Biochemist: What stands out at this site on FMN reductase?

Structural biologist: An aspartate, sitting beside an arginine on an otherwise largely hydrophobic patch. None of these binders has been made or assayed, so every structure and outcome is a prediction.

Biochemist: The target sequence is: MATVLSVSGSPSVSSRTAKLLRHLDARLTAQGHEVVPLDVRTIPAEALLGADFRHPAIVEVTELFERADGVVIGTPVYKAAYSGVLKALLDLLPQYALTGRTVLPLATGGTTAHVLAIDYALRPVLSSMGARHIVPGWFTLDKDITVAEDGKVTVAPNSAEALGQVVDQFLTALGRWRHPLTQPAAPEAQVPFASWPPGPLRGLRQHPLASRPPRRPECRSSSEPRGRPGPG

The starting minibinder, with three helices and 85 residues, is: MTAQELKRELFELLFTGDEDDDEEFEKSIEKMFNKVKDLYYKTVQEFEDNGGDDEELKQDLEMLAWLLRMLSRALKMIEVQNRNQ

Backbone model:
């Protein structure tokens, strides 16, 4: 059993992002985990926007992060990135608030063009906060999340299957890292960005770099030019 | 493809894609994936040809592998979304 903090970064009461997360929380609870939901919109705006680290709500949230073994972070995609209210909260947490935690990033939005938002915008922020492992996550189209009048959430079948797979990846990673001092030595296999080689590359010969420990994503200004430089 | 050309195409893909043309965006992701994949394999060959200890090539391979993972995840999400229609 692990403690999972389930964070919705949506500013909206009727958010499909929040509805999706609460729907997934039930899957985590059914597997015997303690799930603590957190809707960032419920944090007083003056605390977030005034950077009031001493506000009781901010102190409480910081303690929730400290106690969590894993964190699920869901956000609507705004301007190709995570929501401003989510970032306002993250800015108030300690620099390495995610040290030792496994993270599942999730995003929702209205257009296919946002499929890159997790990896390009959110993952670098989470890595900078010291996350032990960030699983691949998933972007779900708003239209694939149906909320009935009674509040019941239904996810389109293929999206539901894909979400289940990334939740299972999160739970597998969470179990691997939860108790390093009271478990047999952890396997050396750290799989950066979920799995390597990626699906389209699965038929390629194993390359030694593909099995090396993960590195944090970085925005490089260049990649190797065609004519390789000689050894220095 | 040069490093500056790759950077420009990635920027255009991330920030200037037309949200109103899902088919054009999908093709751009596929095109970028194939370009990065081709560069990755060339770089793997060069790394092996140099004895597997060139630090700059090693860093380039790690960046290219990261890009391939990102683009692969994007293609998977697009495929799943298309099957729901």
């Amino acid at each position: 059993m692990a403690t999972v903090l389930s964070v919705s970064g949506s500013p909206s009461v009727s958010s499909r992002t929040a509805k999706l997360l609460r729907h997934l929380d039930a899957r985590l609870t059914a597997q015997g985990h303690e799930v603590v939901p957190l809707d960032v919109r419920t944090i007083p705006a003056e605390a977030l926007l005034g950077a009031d680290f001493r506000h009781p709500a901010i102190v409480e949230v910081t303690e929730l992060f400290e106690r969590a073994d894993g964190v699920v972070i869901g956000t609507p995609v705004y301007k190709a990135a995570y929501s401003g209210v989510l970032k306002a909260l993250l800015d108030l947490l300690p620099q390495y608030a995610l040290t030792g935690r496994t993270v599942l990033p999730l995003a929702t939005g209205g257009t296919t063009a946002h499929v890159l938002a997790i990896d390009y915008a959110l993952r670098p922020v989470l890595s900078s906060m010291g996350a032990r492992h960030i699983v691949p996550g998933w972007f779900t189209l708003d239209k694939d999340i149906t909320v009935a009048e009674d509040g019941k959430v239904t996810v389109a079948p293929n999206s539901a299957e894909a979400l289940g797979q990334v939740v299972d990846q999160f739970l597998t990673a969470l179990g691997r890292w939860r108790h390093p001092l009271t478990q047999p030595a952890a396997p050396e296999a750290q799989v950066p960005f979920a799995s390597w080689p990626p699906g389209p590359l699965r038929g390629l010969r194993q390359h030694p770099l593909a099995s090396r420990p993960p590195r944090r994503p970085e925005c490089r200004s260049s990649s190797e030019p065609r004519g390789r430089p000689g050894p220095g | 493809m040069t490093a500056q050309e790759l950077k420009r195409e990635l920027f255009e893909l991330l920030f200037t894609g037309d949200e109103d043309d899902d088919e054009e965006f999908e093709k751009s992701i596929e095109k970028m994936f194939n370009k990065v994949k081709d560069l990755y394999y060339k770089t793997v060959q060069e790394f092996e040809d140099n004895g597997g200890d060139d630090e700059e090539l090693k860093q380039d391979l790690e960046m290219l592998a990261w890009l391939l993972r990102m683009l692969s995840r994007a293609l998977k999400m697009i495929e799943v979304q298309n099957r729901n229609q």

How do they meet?

Structural biologist: That aspartate, the target's D119, forms a salt bridge with binder R73. The binder's third helix runs across target V115, L116 and W138 toward N158, while its first two helices help cover L116. Higher residue numbers like these always belong to the target, and mutations to the binder.

Biochemist: The start is our running best. What do E48H, K58Y and V80Q do?

Structural biologist: They come out far behind in the prediction, with no reliable pose. E48 has no steady contact, but K58 lies against L209, and V80 against W138 and N158. Polar glutamine may suit that tryptophan poorly, though the mutations can't be separated.

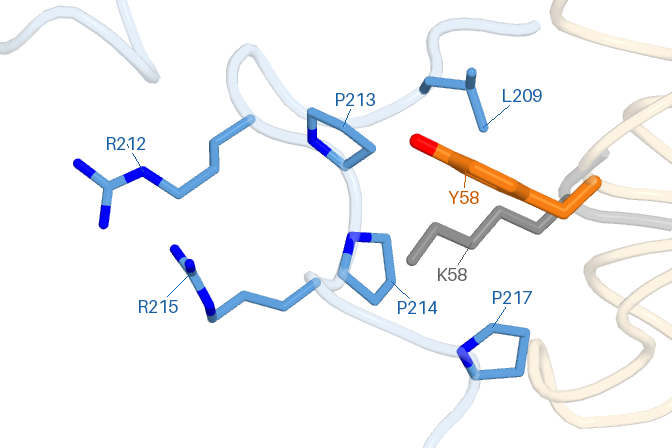
K58Y near target L209 and R212, with the old side chain gray, the new one orange and target residues blue. Here and below, any dashes link polar atoms that lie close in one sampled model; the text follows the consensus of the predictions, so the two can differ.

Biochemist: Next, L39F with R73Q?

Structural biologist: The pair ranks worse. Position 39 stays off the interface. Neutral Q73 trades the D119 salt bridge and P136 packing for a hydrogen bond to G137's backbone, and binder F25 and I29 lose contacts with V115 and L116. Losing the charge pair plausibly contributes.

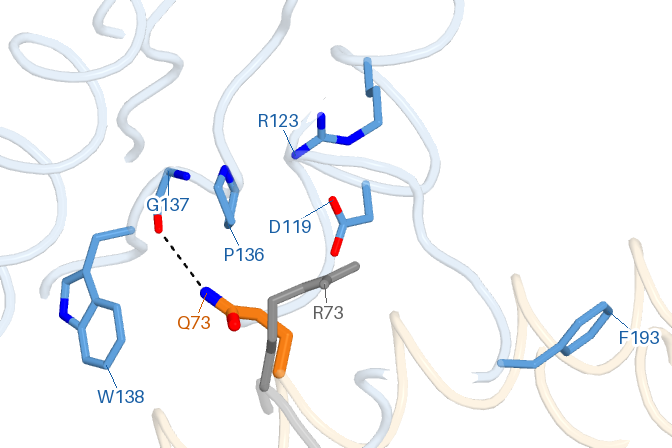
R73Q among target D119, R123, P136 and G137.

Biochemist: F33L and K42R?

Structural biologist: The ranking hardly moves. Neither old residue holds the target, and of the new ones only R42 grazes it, at R205. Binder Q81 swaps its hydrogen bond from T112 to F139's backbone.

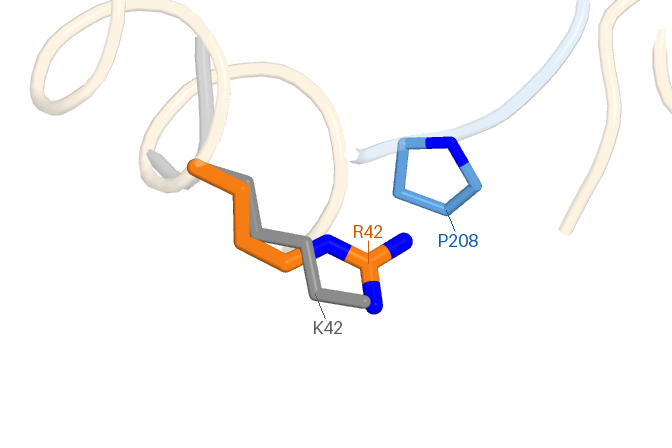
K42R near target P208, with the old binder overlaid on the new pose.

Biochemist: F47Y alone?

Structural biologist: No real change. The pose shifts and the tyrosine lacks phenylalanine's contact with L209, suggesting that contact matters little.

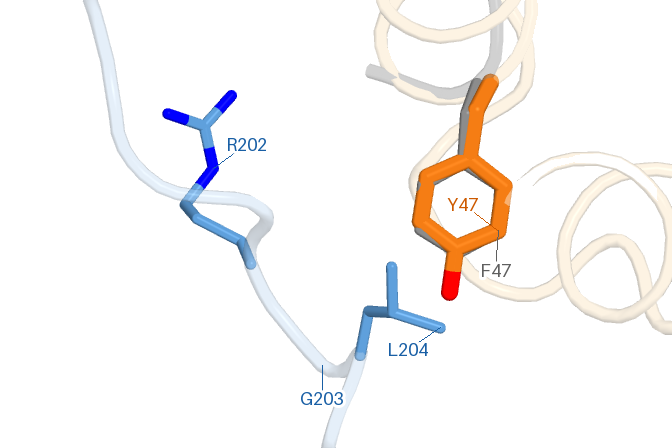
F47Y near target R202, G203 and L204, with the old binder overlaid.

Biochemist: How about L13I, V44N and E56I?

Structural biologist: They come out level. None of these positions, one per helix, has a steady contact beforehand. The binder adopts a different pose, in which only N44 brushes the target, at F193.

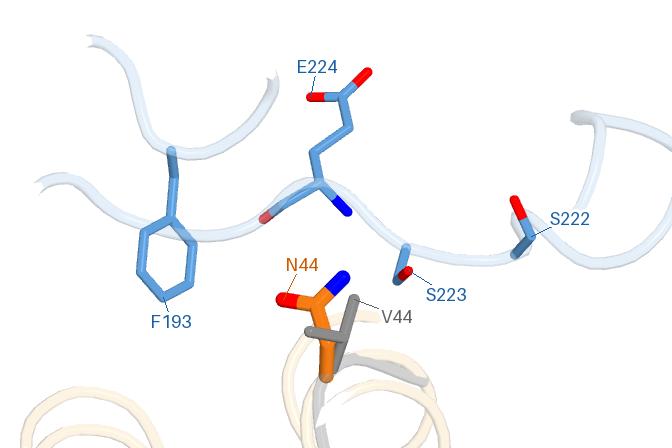
V44N near target F193 and S223, with the old binder overlaid.

Biochemist: E19K, K76R and M77K?

Structural biologist: The calculation strongly disfavors them, and no dependable pose emerges. E19 is a loop residue off the interface, and K76 rests on W138. M77 nestles among V115, W138 and F139, so burying lysine's charge there is my suspect, though it isn't isolated.

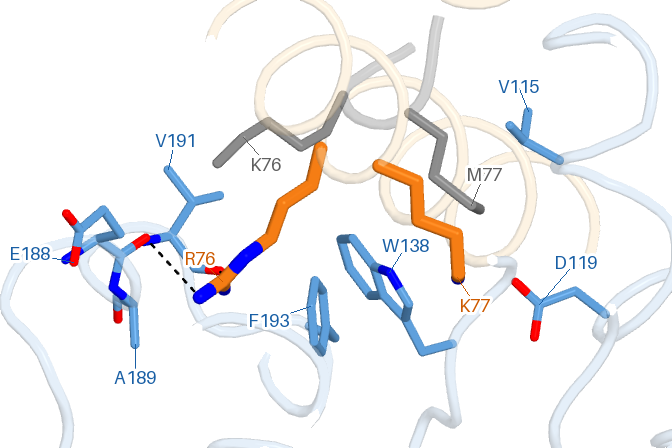
M77K and K76R near target V115, D119 and W138.

Biochemist: F47Y again, now with E62D?

Structural biologist: Essentially a tie. F47's packing and E62's faint touch on L209 both disappear, again making that leucine look dispensable.

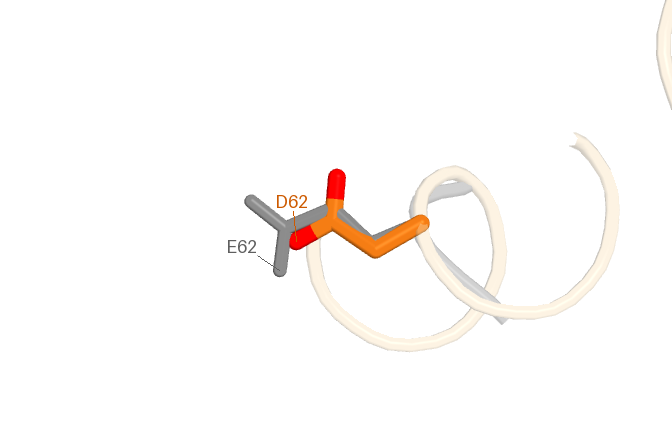
E62D with the old binder overlaid and no target residue near enough to draw.

Biochemist: And V36A?

Structural biologist: It ranks about the same. Neither side chain at this second-helix position engages the target. Binder R73 gains a hydrogen bond to P136's backbone, while F25, I29 and W66 lose contacts. Step two shares those losses, so they alone probably don't explain its decline.

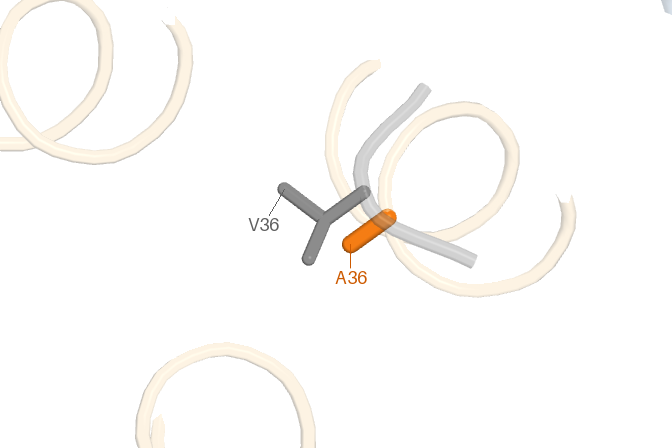
V36A with the old binder overlaid and no target residue within drawing range.

Biochemist: What of A3Y and Y41F?

Structural biologist: Neither ahead nor behind. Position 3 stays clear of the target. The ring at 41, minus its hydroxyl, moves from L204 to W196, another hydrophobic partner, and binder E19 picks up T111 and A113.

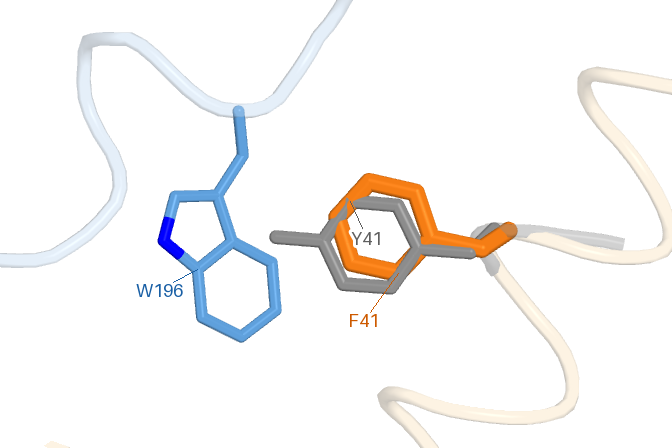
Y41F beside target W196, with the old binder overlaid.

Biochemist: L14V?

Structural biologist: That is predicted to bind more tightly and becomes the running best. Valine, in the first helix, touches L116 and Y120 just as leucine does. Binder Y40 gains P197 and W66 leaves D119. A smaller side chain may let the helices settle better, but the contacts don't establish why.

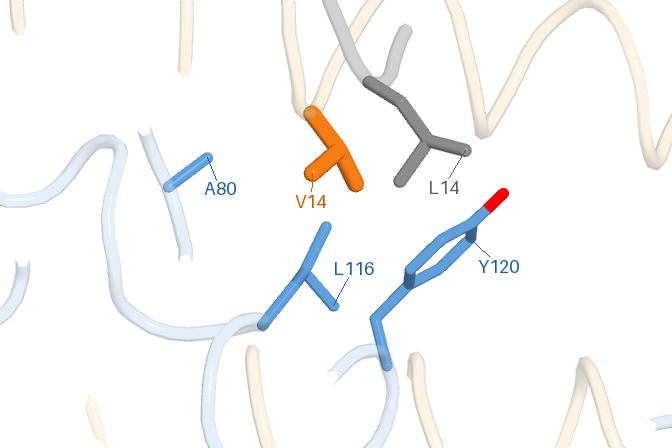
L14V against target A80, L116 and Y120.

Biochemist: On that background, K37R?

Structural biologist: The prediction is about unchanged. Lysine has no steady partner in this design, and although arginine reaches P214, the contact brings no evident benefit.

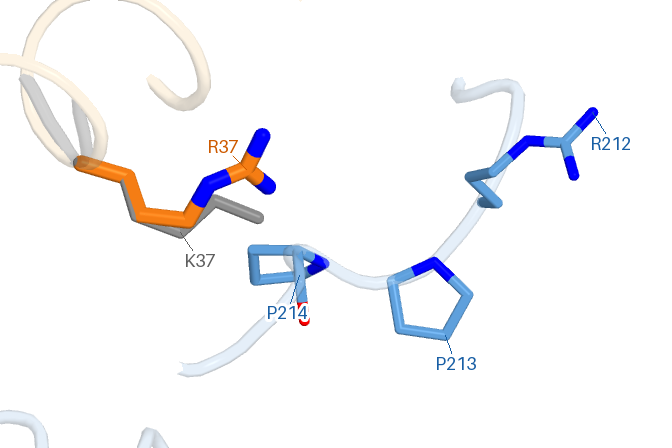
K37R near target R212, P213 and P214, with the old binder overlaid.

Biochemist: E56D, D60H and R73K?

Structural biologist: They rank much worse. Position 56 loses a glancing touch on S223, and 60 stays unengaged. K73 keeps the D119 salt bridge but loses P136, and neighboring A74 leaves V115. Arginine's broad, flat tip may supply packing that charge alone can't, although the other mutations could contribute.

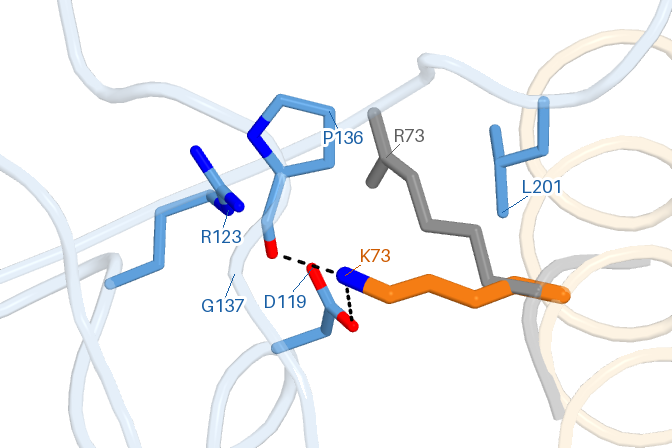
R73K near target D119, R123 and P136.

Biochemist: R83K with N84D?

Structural biologist: The calculation favors them, and both join the running best. At the third helix's end, K83 packs against N158, replacing a hydrogen bond from R83's backbone. D84 keeps asparagine's hydrogen bonds to N158 and S159 and adds one to S159's backbone, as binder V80 also reaches S159. Carboxylates accept backbone hydrogen bonds well, which may outweigh exchanging a bond with D144 for charge repulsion. Neither mutation is tried alone.

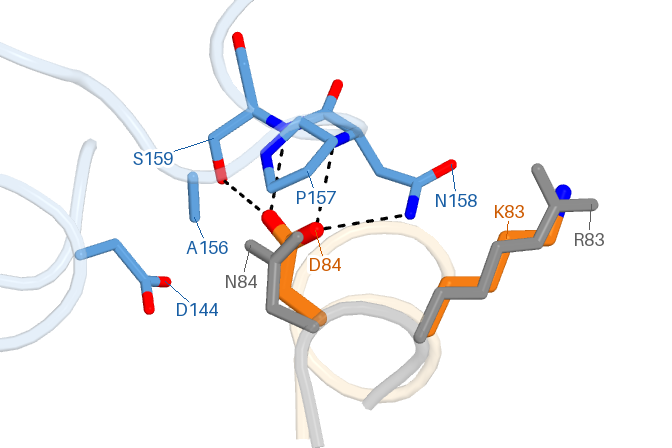
N84D and R83K near target D144, N158 and S159.

Biochemist: Then R73F, A74S and D84K?

Structural biologist: Far behind, without a trustworthy pose. Phenylalanine can't pair with D119, serine brings a hydroxyl to where alanine meets V115 and L116, and lysine can't accept D84's hydrogen bonds. Any of these could be responsible.

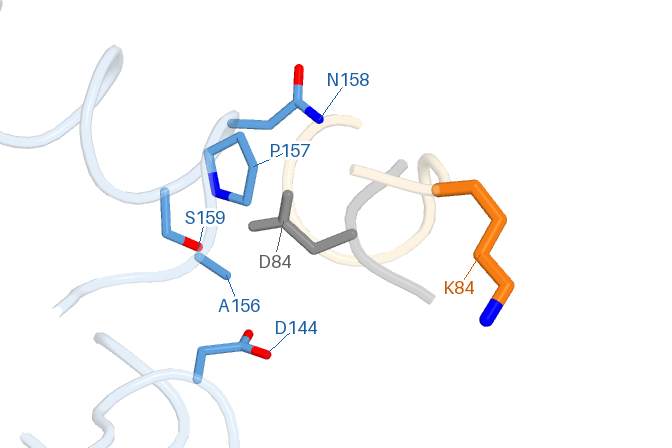
D84K near target D144, N158 and S159, with the variant overlaid on the earlier pose.

Biochemist: F33V, Q81W and D84T?

Structural biologist: Predicted binding is much weaker. V33 loses phenylalanine's contact with W196. W81 spreads over T112, V115, F139 and L141 but gives up the T112 hydrogen bond, and binder I78 loses T112 and V115, perhaps crowded out. T84 hydrogen-bonds to D144 instead of N158 and S159. The blame can't be divided.

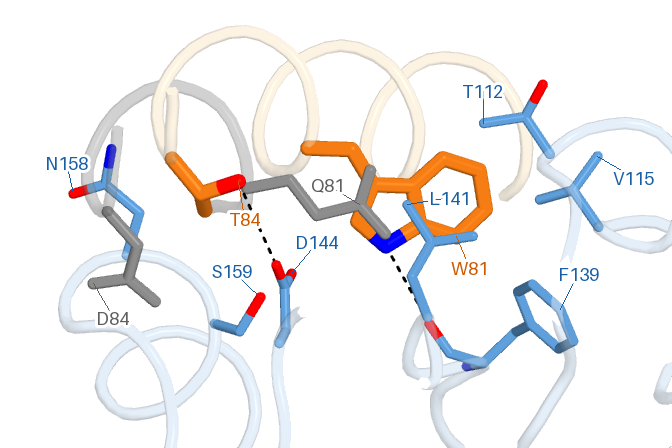
D84T and Q81W near target T112, F139, D144 and N158.

Biochemist: K58Y by itself?

Structural biologist: It makes little difference. Tyrosine settles on L204 and L209, where lysine now has no steady contact. That tolerance hints that step one's trouble lies with E48H or V80Q, though the background differs.

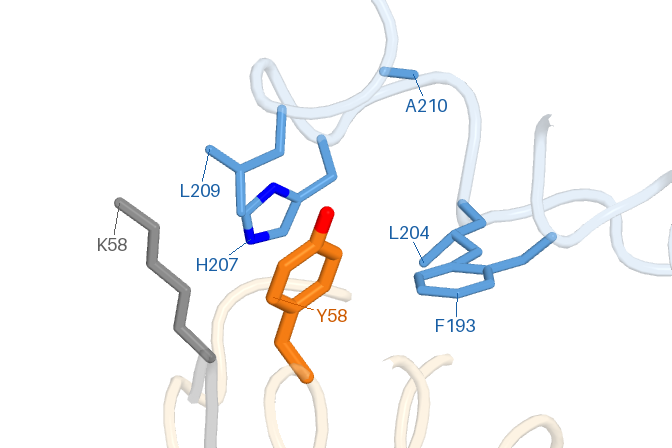
K58Y near target L204 and L209.

Biochemist: Y41L, V44T and K76Y?

Structural biologist: Another draw. L41 packs on W196 in place of tyrosine's hydrogen bond to its backbone, and previously unengaged position 44 skims L201. Y76 keeps W138 and adds V191, while binder V80 loses S159 and A162. Gains and losses may cancel.

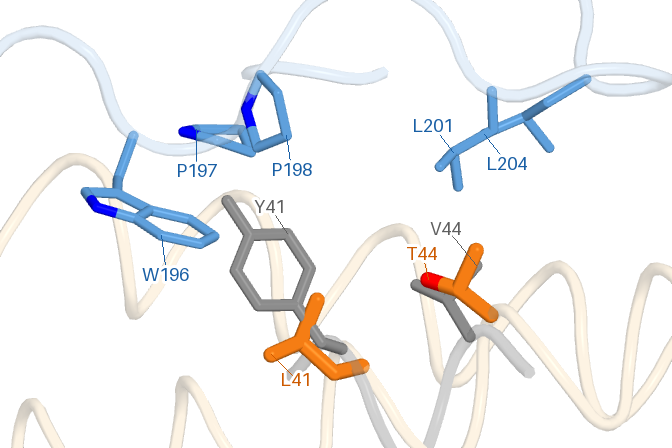
Y41L and V44T near target W196 and L201.

Biochemist: F11K, F47Y and K58Y?

Structural biologist: This combination comes out ahead in the prediction and is carried forward. K11 lies against Y120 as phenylalanine does, probably through its aliphatic stem. Positions 47 and 58 go from no steady contact to meeting R212, Y47 lightly and Y58 more fully, and aromatic rings suit arginine. Each tyrosine alone changes little earlier, so F11K or the combination may be responsible.

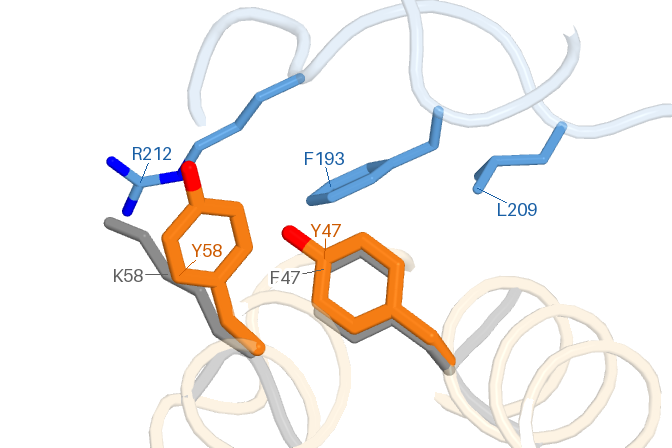
K58Y and F47Y near target L209 and R212, with the old binder overlaid.

Biochemist: Which design is best overall?

Structural biologist: That one, carrying F11K, L14V, F47Y, K58Y, R83K and N84D. It ranks far better than the start, with a confidently predicted interface.

Its sequence is: MTAQELKRELKELVFTGDEDDDEEFEKSIEKMFNKVKDLYYKTVQEYEDNGGDDEELYQDLEMLAWLLRMLSRALKMIEVQNKDQ

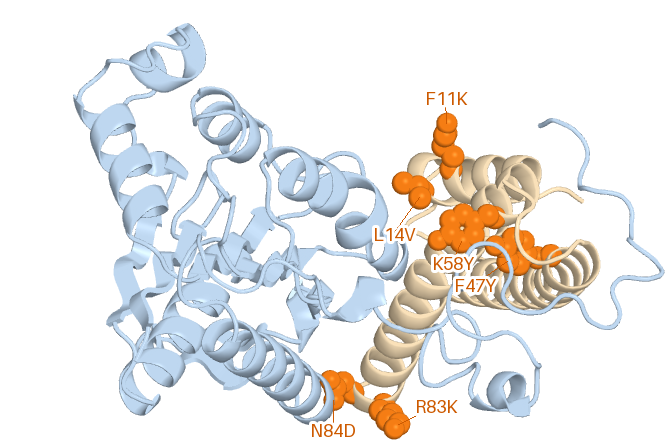
The final complex, with the target pale blue, the binder pale orange and side chains changed from the start as orange spheres.

Biochemist: So what does this target want from a binder?

Structural biologist: The predictions favor hydrophobic cover for target V115, L116, Y120 and W138, supplied by binder V14, F25, I29, M70, A74, M77, I78 and V80. At 14, valine does better than leucine. They favor arginine at 73, pairing with D119 and packing on P136, glutamine at 81 by T112, and a short hydrogen-bond acceptor such as aspartate at 84 for N158 and S159.

Designs that replace R73, put charged or polar residues at 74, 77 or 80, or place tryptophan at 81 are disfavored, as are those with lysine or threonine at 84, though always alongside other mutations. Contacts with the target's stretch from L201 to P214 come and go, and adding one alone brings no clear predicted gain.